The nanobody covered a surface of its target, a bacterial ABM domain-containing protein, where helices lay beside a strand rich in charged side chains.

Target sequence: MSKGNVVLVVNCRIKPGKVEELMAALNANAEAARTTEPGCLQFDVLVDPEDPTRIMYYEVYRDQAAIEAHAQTAHHKTWYTVGPPMLDVRERSDFIRVAP

Starting nanobody: QVQLVESGGGVVQPGRSLRLSCAASGFTSTIIFVGWYRQAPGKQRELVASIYPSIGLINYADSVKGRFTISRDNSKNTMYLQMNSLKPEDTAVYYCATDIRSSSRYFDYWGQGTQVTVSS

The two are predicted to dock like this:
């Protein structure tokens, strides 16, 4: 039984003084995912216009197998090496996309 | 409330071994990711070992590969880092971190850290 595309909404708070470094690492992961993973359909990086330490990234994958494939990539390993230590908060919520 | 408590740190001579433990409590959820990170004075925190239990994926930093082993006790919510052939360069505060799933929500948690000092 197939499901709609899986959406990951990840809310983060970046540690003071780490915004530039964190965003560079996150954007690198996002670009690699968008350009090299056929199962990654979208990867948006968003920032609160009033607070540069408050960000969200929005990922769309074909299915759960595509998410597991993303976890096994070199760019994901790179992200998990450096990214989480620069965050005060990282919270992910999964959704199923039912529309545009 | 989820808590992670590291233990097993200490002062040892080069070439010796230590085993770090990370005890997780206060959750009714699935551990998705376990990472051991370390931070030496004046350096950024770096990942040294990780495991994704559901897919059996284990990774090590090149600097510790062959010397460190990450593992977990399936009957407990405890994760381990076996550190063999310790070098002065391994001196750091070691942190355990987890990504824990509750329903469709995922949360990162960090321990307070345990000091490992390798010196003669």
């Amino acid at each position: 039984m197939s499901k709609g595309n899986v959406v990951l909404v990840v809310n983060c708070r970046i540690k003071p003084g780490k915004v530039e470094e964190l965003m560079a690492a996150l954007n690198a992961n996002a670009e690699a995912a968008r350009t090299t993973e056929p199962g990654c359909l979208q990867f948006d990086v968003l920032v609160d216009p009033e607070d540069p330490t408050r960000i969200m990234y929005y990922e769309v994958y074909r299915d759960q197998a595509a998410i597991e494939a993303h976890a096994q990539t070199a760019h994901h390993k790179t992200w998990y090496t450096v990214g989480p230590p620069m965050l005060d908060v990282r919270e992910r919520s999964d959704f199923i996309r039912v529309a545009p | 409330q989820v808590q992670l408590v590291e233990s097993g740190g200490g002062v040892v001579q080069p070439g010796r071994s230590l085993r770090l433990s990370c005890a997780a409590s206060g959750f009714t959820s699935t551990i998705i990711f376990v990472g051991w990170y370390r931070q030496a004075p004046g350096k950024q925190r770096e990942l040294v070992a990780s495991i994704y239990p559901s897919i059996g994926l284990i990774n090590y930093a090149d600097s510790v590969k062959g010397r460190f082993t990450i593992s977990r006790d399936n009957s407990k919510n405890t994760m381990y880092l076996q550190m063999n052939s310790l070098k002065p360069e391994d001196t750091a505060v070691y942190y355990c971190a987890t990504d824990i799933r509750s329903s469709s929500r995922y949360f990162d948690y960090w321990g307070q850290g345990t000091q490992v000092t390798v010196s003669s």

All structures and binding effects were computed, and none was checked by experiment. Residues are numbered sequentially along each chain, not by an antibody scheme. Each trial made its swaps in the incumbent, the best nanobody up to that point.

## Trial 1: D99Q and S104K

D99Q replaced an aspartate salt-bridged to target Arg90, and S104K a serine whose backbone hydrogen-bonded to that of target Asp94. By the model, the variant was far less likely to bind, and the starting design stayed. No reliable pose emerged. Losing the charge opposite Arg90 may have hurt, but the swaps were not tested separately.

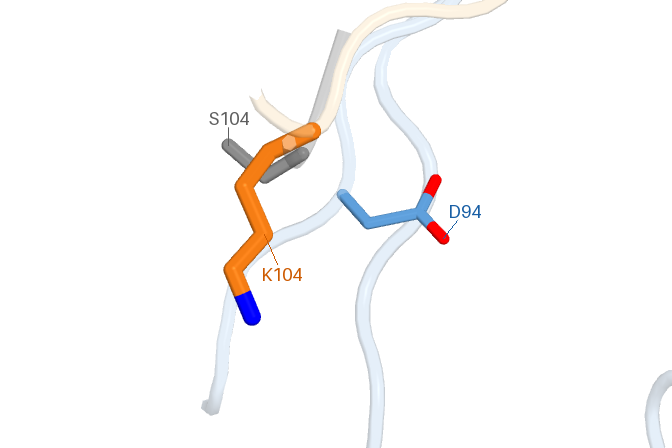
S104K beside target Asp94, with the old side chain gray, the new one orange and the target blue. Each close-up shows one of several predicted models, with close polar atoms joined by dashes; some don't hold up in repeat predictions, and the text doesn't count them.

## Trial 2: Y52F and F107R

Y52F trimmed a tyrosine hydrogen-bonded to target His76, while F107R replaced a ring lying against target Glu91. Predicted binding was far tighter, and the variant became the incumbent. Its Phe52 nestled against target His76 and Tyr80, and its Arg107 kept the Glu91 contact while adding a salt bridge. Aromatic packing and charge pairing could both have contributed.

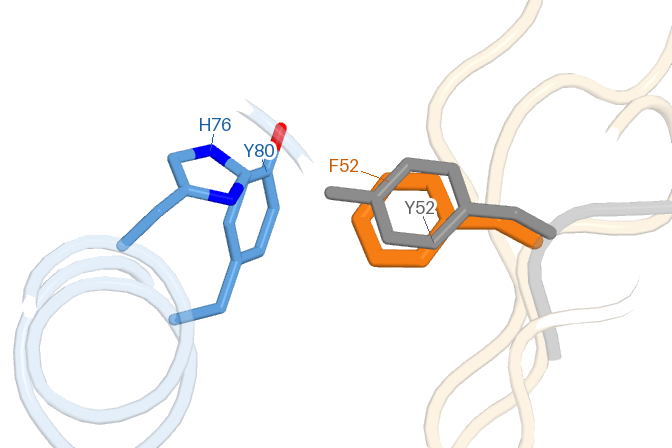
Y52F with target His76 and Tyr80.

## Trial 3: R107Y

R107Y exchanged the arginine paired with target Glu91 for tyrosine. The variant was predicted to bind far more weakly and was dropped. The ring still touched Glu91, but the salt bridge vanished, as did a backbone hydrogen bond between binder Asp108 and target Arg90. New hydrogen bonds to target Lys77 and Thr81 did not compensate, suggesting that position 107 needed positive charge as well as bulk.

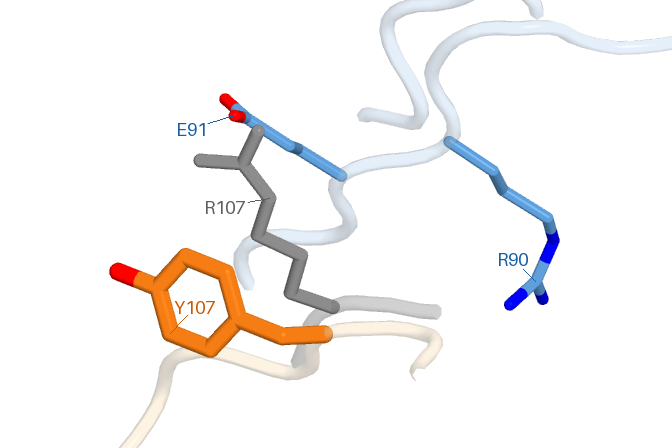
R107Y with target Arg90 and Glu91.

## Trial 4: F33L and D108S

F33L removed a ring resting on target Tyr80, and D108S an acid salt-bridged to target Arg90. Modeled binding weakened, so the incumbent stood. Binder Leu33 made no lasting contact, while Ser108 held Arg90 by hydrogen bonds alone. Either the lost packing or the lost charge could explain the decline.

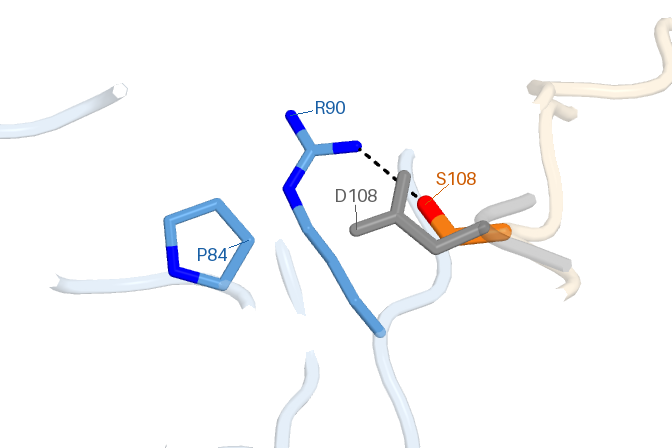
D108S with target Pro84 and Arg90.

## Trial 5: N59Q and Y106D

N59Q lengthened an asparagine hydrogen-bonded to target Lys77. Y106D replaced a tyrosine that lay across target Arg92 and Asp94 and hydrogen-bonded to both. The model made binding far less likely, and neither swap was kept. With no dependable pose, the cause was unclear, though losing the ring's cover of the strand may have contributed.

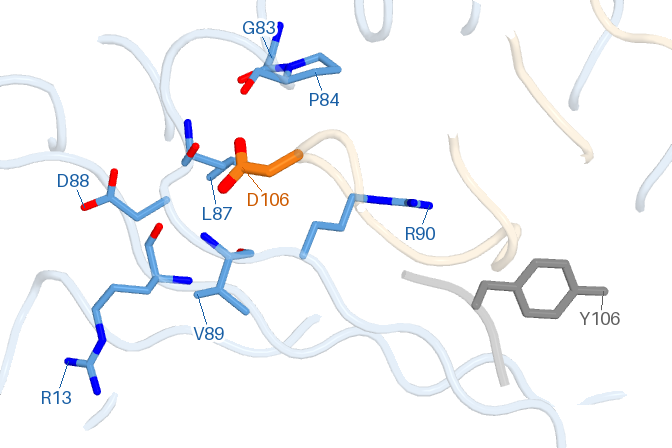
Y106D laid onto the incumbent's pose, with target residues including Pro84, Asp88 and Arg90.

## Trial 6: N59Q and Y106N

N59Q again altered the contact with target Lys77, while Y106N put a neutral amide in place of the ring on target Arg92 and Asp94. This variant was also far less likely to bind, by the model, and was discarded. It could not be placed with confidence either. Added negative charge therefore seemed insufficient to explain the previous result, leaving the missing ring and the shared N59Q as suspects.

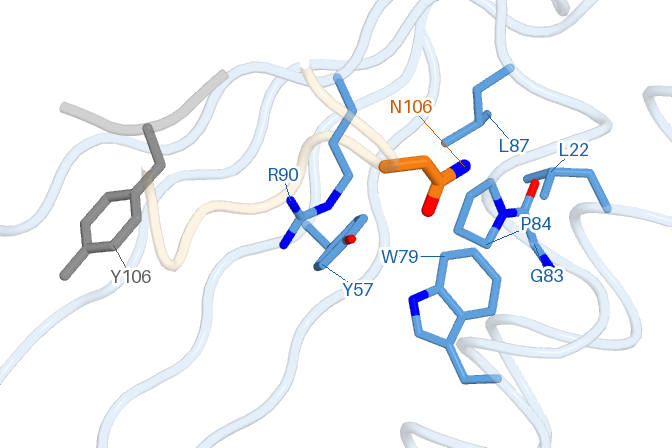
Y106N laid onto the incumbent's pose, with target residues including Trp79, Pro84 and Arg90.

## Trial 7: F33M and R107Q

F33M replaced the ring on target Tyr80 with a flexible chain, and R107Q neutralized the partner of target Glu91. Binding became far less likely in the model, leaving the incumbent in place. No trustworthy pose was found. Loss of the salt bridge would fit trial 3, although the methionine may have shared the blame.

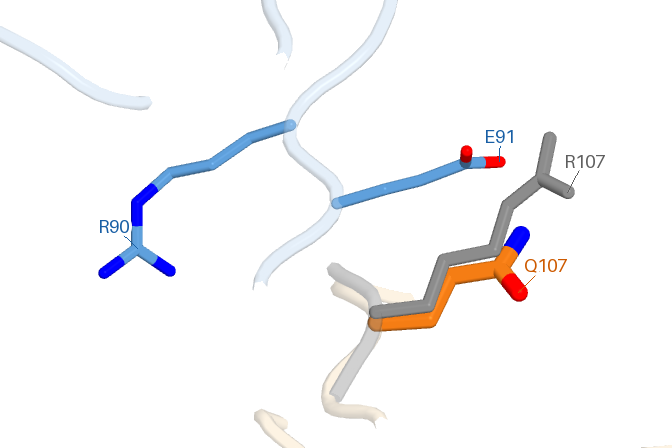
R107Q with target Arg90 and Glu91.

## Trial 8: R107E

R107E reversed the charge of the side chain bridged to target Glu91. The model judged the variant far less likely to bind, and arginine stayed. Its contacts could not be assigned reliably, but repulsion between the two glutamates was a plausible cause.

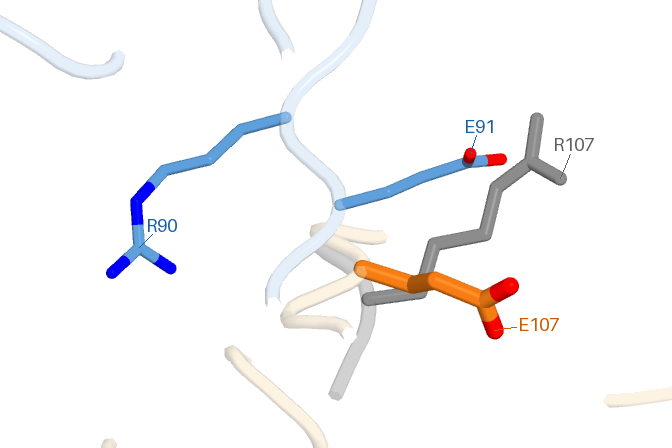
R107E laid onto the incumbent's pose, with target Arg90 and Glu91.

## Trial 9: I32Y and S103G

I32Y in CDR1 and S103G in CDR3 changed residues that had no persistent contact with the target. The pair was predicted to bind more tightly and entered the incumbent. Binder Tyr32 only grazed target Arg92 and Gly103 stayed clear, but Leu47 and Tyr60 gained backbone hydrogen bonds to target Thr81 and Lys77, respectively. The nanobody may have seated itself better, though neither swap could be credited alone.

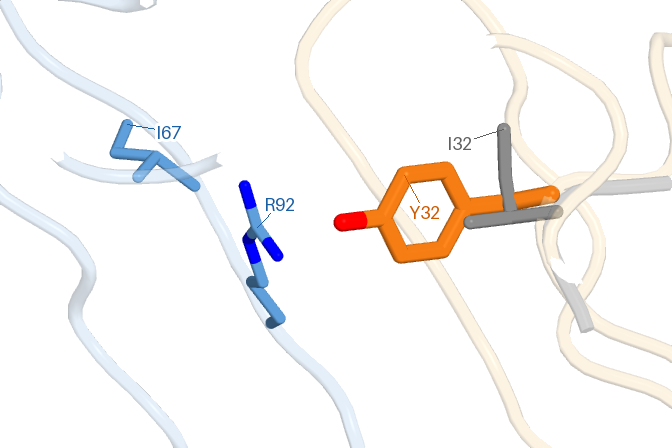
I32Y with target Ile67 and Arg92.

## Trial 10: D99E

D99E added one methylene to the acid paired with target Arg90. Computed binding tightened, and the swap was carried forward. Binder Glu99 preserved the salt bridge and also hydrogen-bonded to target Tyr80, while binder Tyr106 gained a hydrogen bond to target Arg92. The extra reach probably let one carboxylate engage both strand and helix.

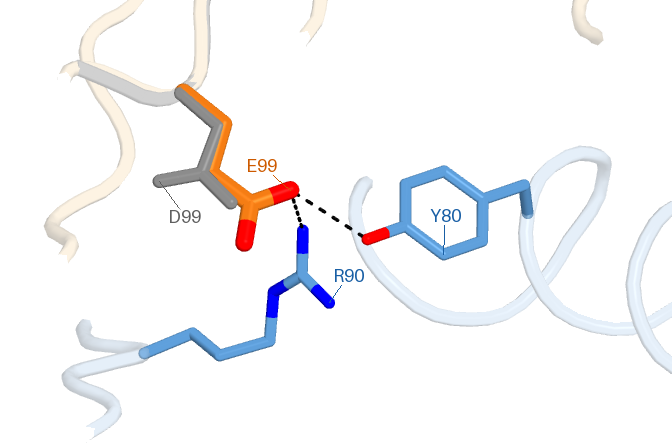
D99E with target Tyr80 and Arg90.

## Trial 11: Y32Q and F52L

Y32Q removed a ring that brushed target Ile67, Tyr80 and Arg92, and F52L one that pressed against target His76 and Tyr80. The variant was expected to bind more weakly and was set aside. Its Gln32 made no stable contact, and its Leu52 reached Tyr80 but not His76. The rings apparently filled this region better, though their separate contributions were unknown.

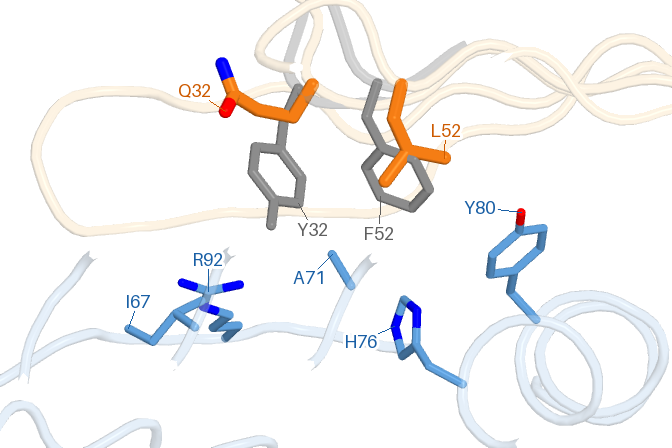
F52L and Y32Q with target Ile67, Ala71, His76, Tyr80 and Arg92.

## Trial 12: I100V and R105I

I100V shortened a residue with no regular target partner, and R105I replaced an arginine that by then only skimmed target Arg92 and Ser93. Predicted binding was about the same, so the incumbent remained. Binder Val100 stayed out of contact, Ile105 leaned on target Glu91, and binder Asp108 lost its backbone bond to target Arg90. Gain and loss may have canceled.

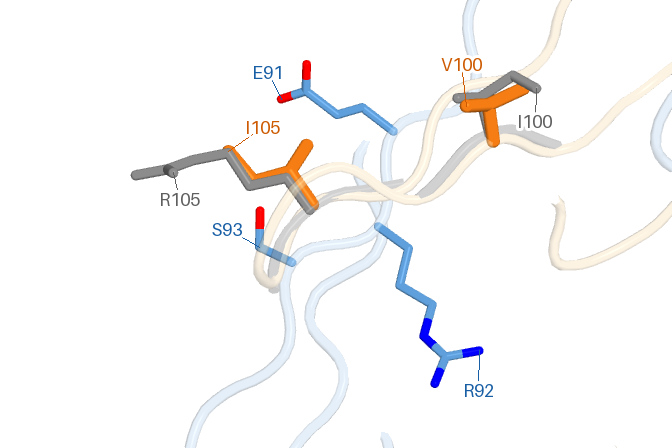
R105I and I100V with target Glu91, Arg92 and Ser93.

## Trial 13: T30I

T30I put a hydrophobic side chain in place of a CDR1 threonine that did not engage the target. Modeled binding was essentially unchanged, and the swap was not adopted. Isoleucine found no partner either, presumably because the position lay outside the interface.

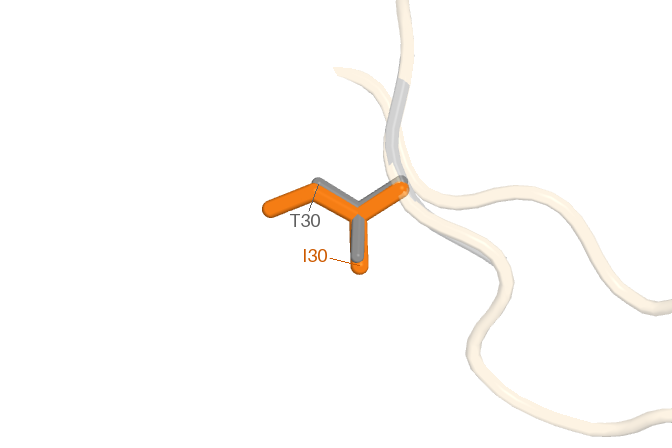
T30I, with no target residue near enough to draw.

## Trial 14: Y106D

Y106D, this time alone, replaced the tyrosine spanning target Arg92 and Asp94. The variant was predicted to bind more weakly, and tyrosine was retained. Binder Asp106 kept the backbone bond and packing with Arg92 and formed a salt bridge to target Arg90, but lost Asp94. The ring's broad contact seemed worth more than another ion pair. The penalty was milder than in trial 5, but that trial both included N59Q and began from a different incumbent.

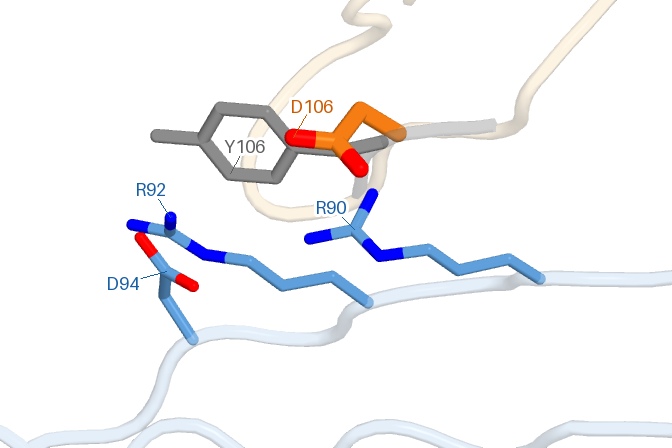
Y106D with target Arg90, Arg92 and Asp94.

## Trial 15: V34M and P53V

V34M and P53V altered CDR1 and CDR2 residues lacking any sustained target contact. Expected binding stayed roughly level, and neither was kept. The new side chains also left the target alone, which probably explained the tolerance, although binder Tyr106 lost a hydrogen bond to target Arg92.

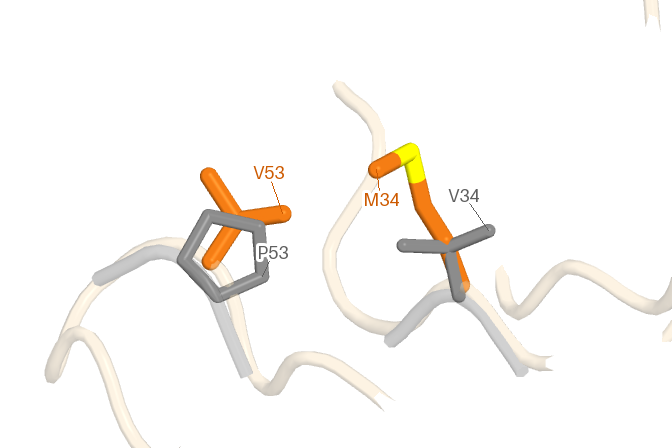
V34M and P53V, with no target residue near enough to draw.

## Trial 16: S104Q and Y106E

S104Q replaced the serine whose backbone paired with target Asp94, and Y106E the ring over target Arg92 and Asp94. The prediction was weaker binding, and the incumbent held. Binder Gln104 touched the strand only lightly, while Glu106 bridged to target Arg90 much as aspartate had. Binder Arg101 gained a salt bridge to Asp94 but approached the like-charged Arg92. Losing the hold of both swapped positions on Asp94 likely outweighed the new ion pairs.

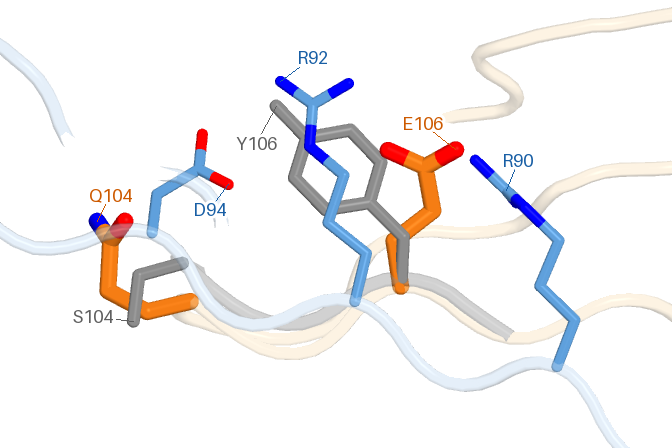
Y106E and S104Q with target Arg90, Arg92 and Asp94.

## Trial 17: D108Y

D108Y substituted a ring for an aspartate salt-bridged to target Arg90. The variant was computed to bind more weakly and was rejected. Binder Tyr108 kept the backbone bond and reached target Pro84, but gave up the salt bridge and packing with Arg90. Together with trial 4, this suggested a preference for negative charge here.

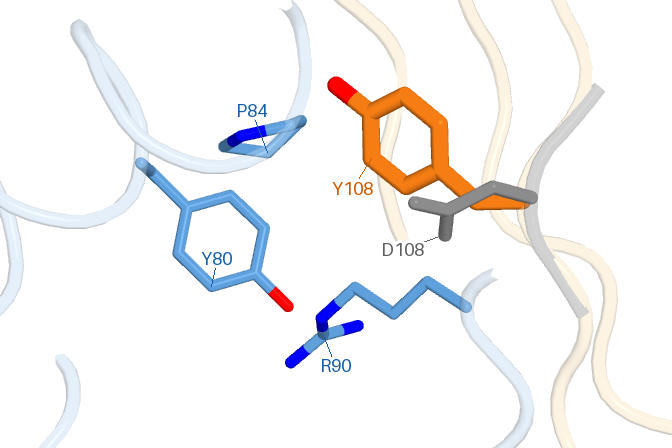
D108Y with target Tyr80, Pro84 and Arg90.

## The best design and the target's preferences

The best design was the incumbent from trial 10, carrying I32Y, Y52F, D99E, S103G and F107R. It was predicted to bind far more tightly than the start, with a confidently modeled interface.

Final nanobody: QVQLVESGGGVVQPGRSLRLSCAASGFTSTIYFVGWYRQAPGKQRELVASIFPSIGLINYADSVKGRFTISRDNSKNTMYLQMNSLKPEDTAVYYCATEIRSGSRYRDYWGQGTQVTVSS

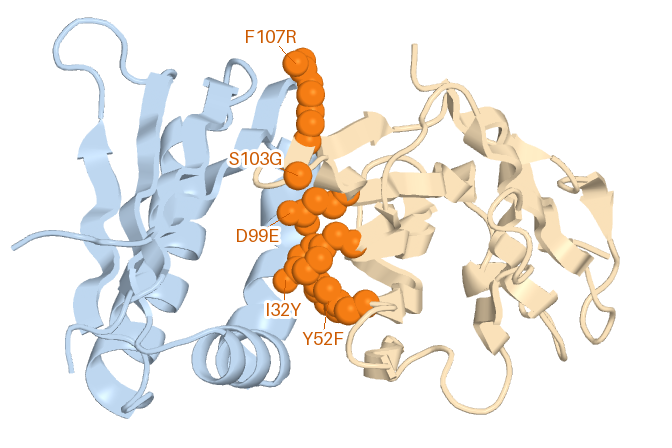
The final complex, with the target pale blue, the binder pale orange and side chains that differ from the start as orange spheres.

Along the target's strand, the predictions favored backbone pairing through binder positions 104, 106 and 108, supported by complementary side chains. Binder Arg107 faced target Glu91, and acids at binder positions 99 and 108 faced target Arg90, with glutamate preferred at 99. Tyrosine at 106 covered target Arg92 and Asp94.

On the helices, the favored designs set binder Phe33 and Phe52 against target Tyr80, with Phe52 also reaching target His76, although both positions were varied only in paired swaps. Framework residues Tyr37, Arg45 and Trp110 gathered around target Pro85 and were never varied.

The predictions argued against neutral or acidic residues at binder position 107, smaller polar residues at 106, removal of either acid facing Arg90, and aliphatic replacements for the two phenylalanines. The swaps tried at noncontacting positions 30, 34, 53 and 100 appeared tolerated but offered no predicted gain.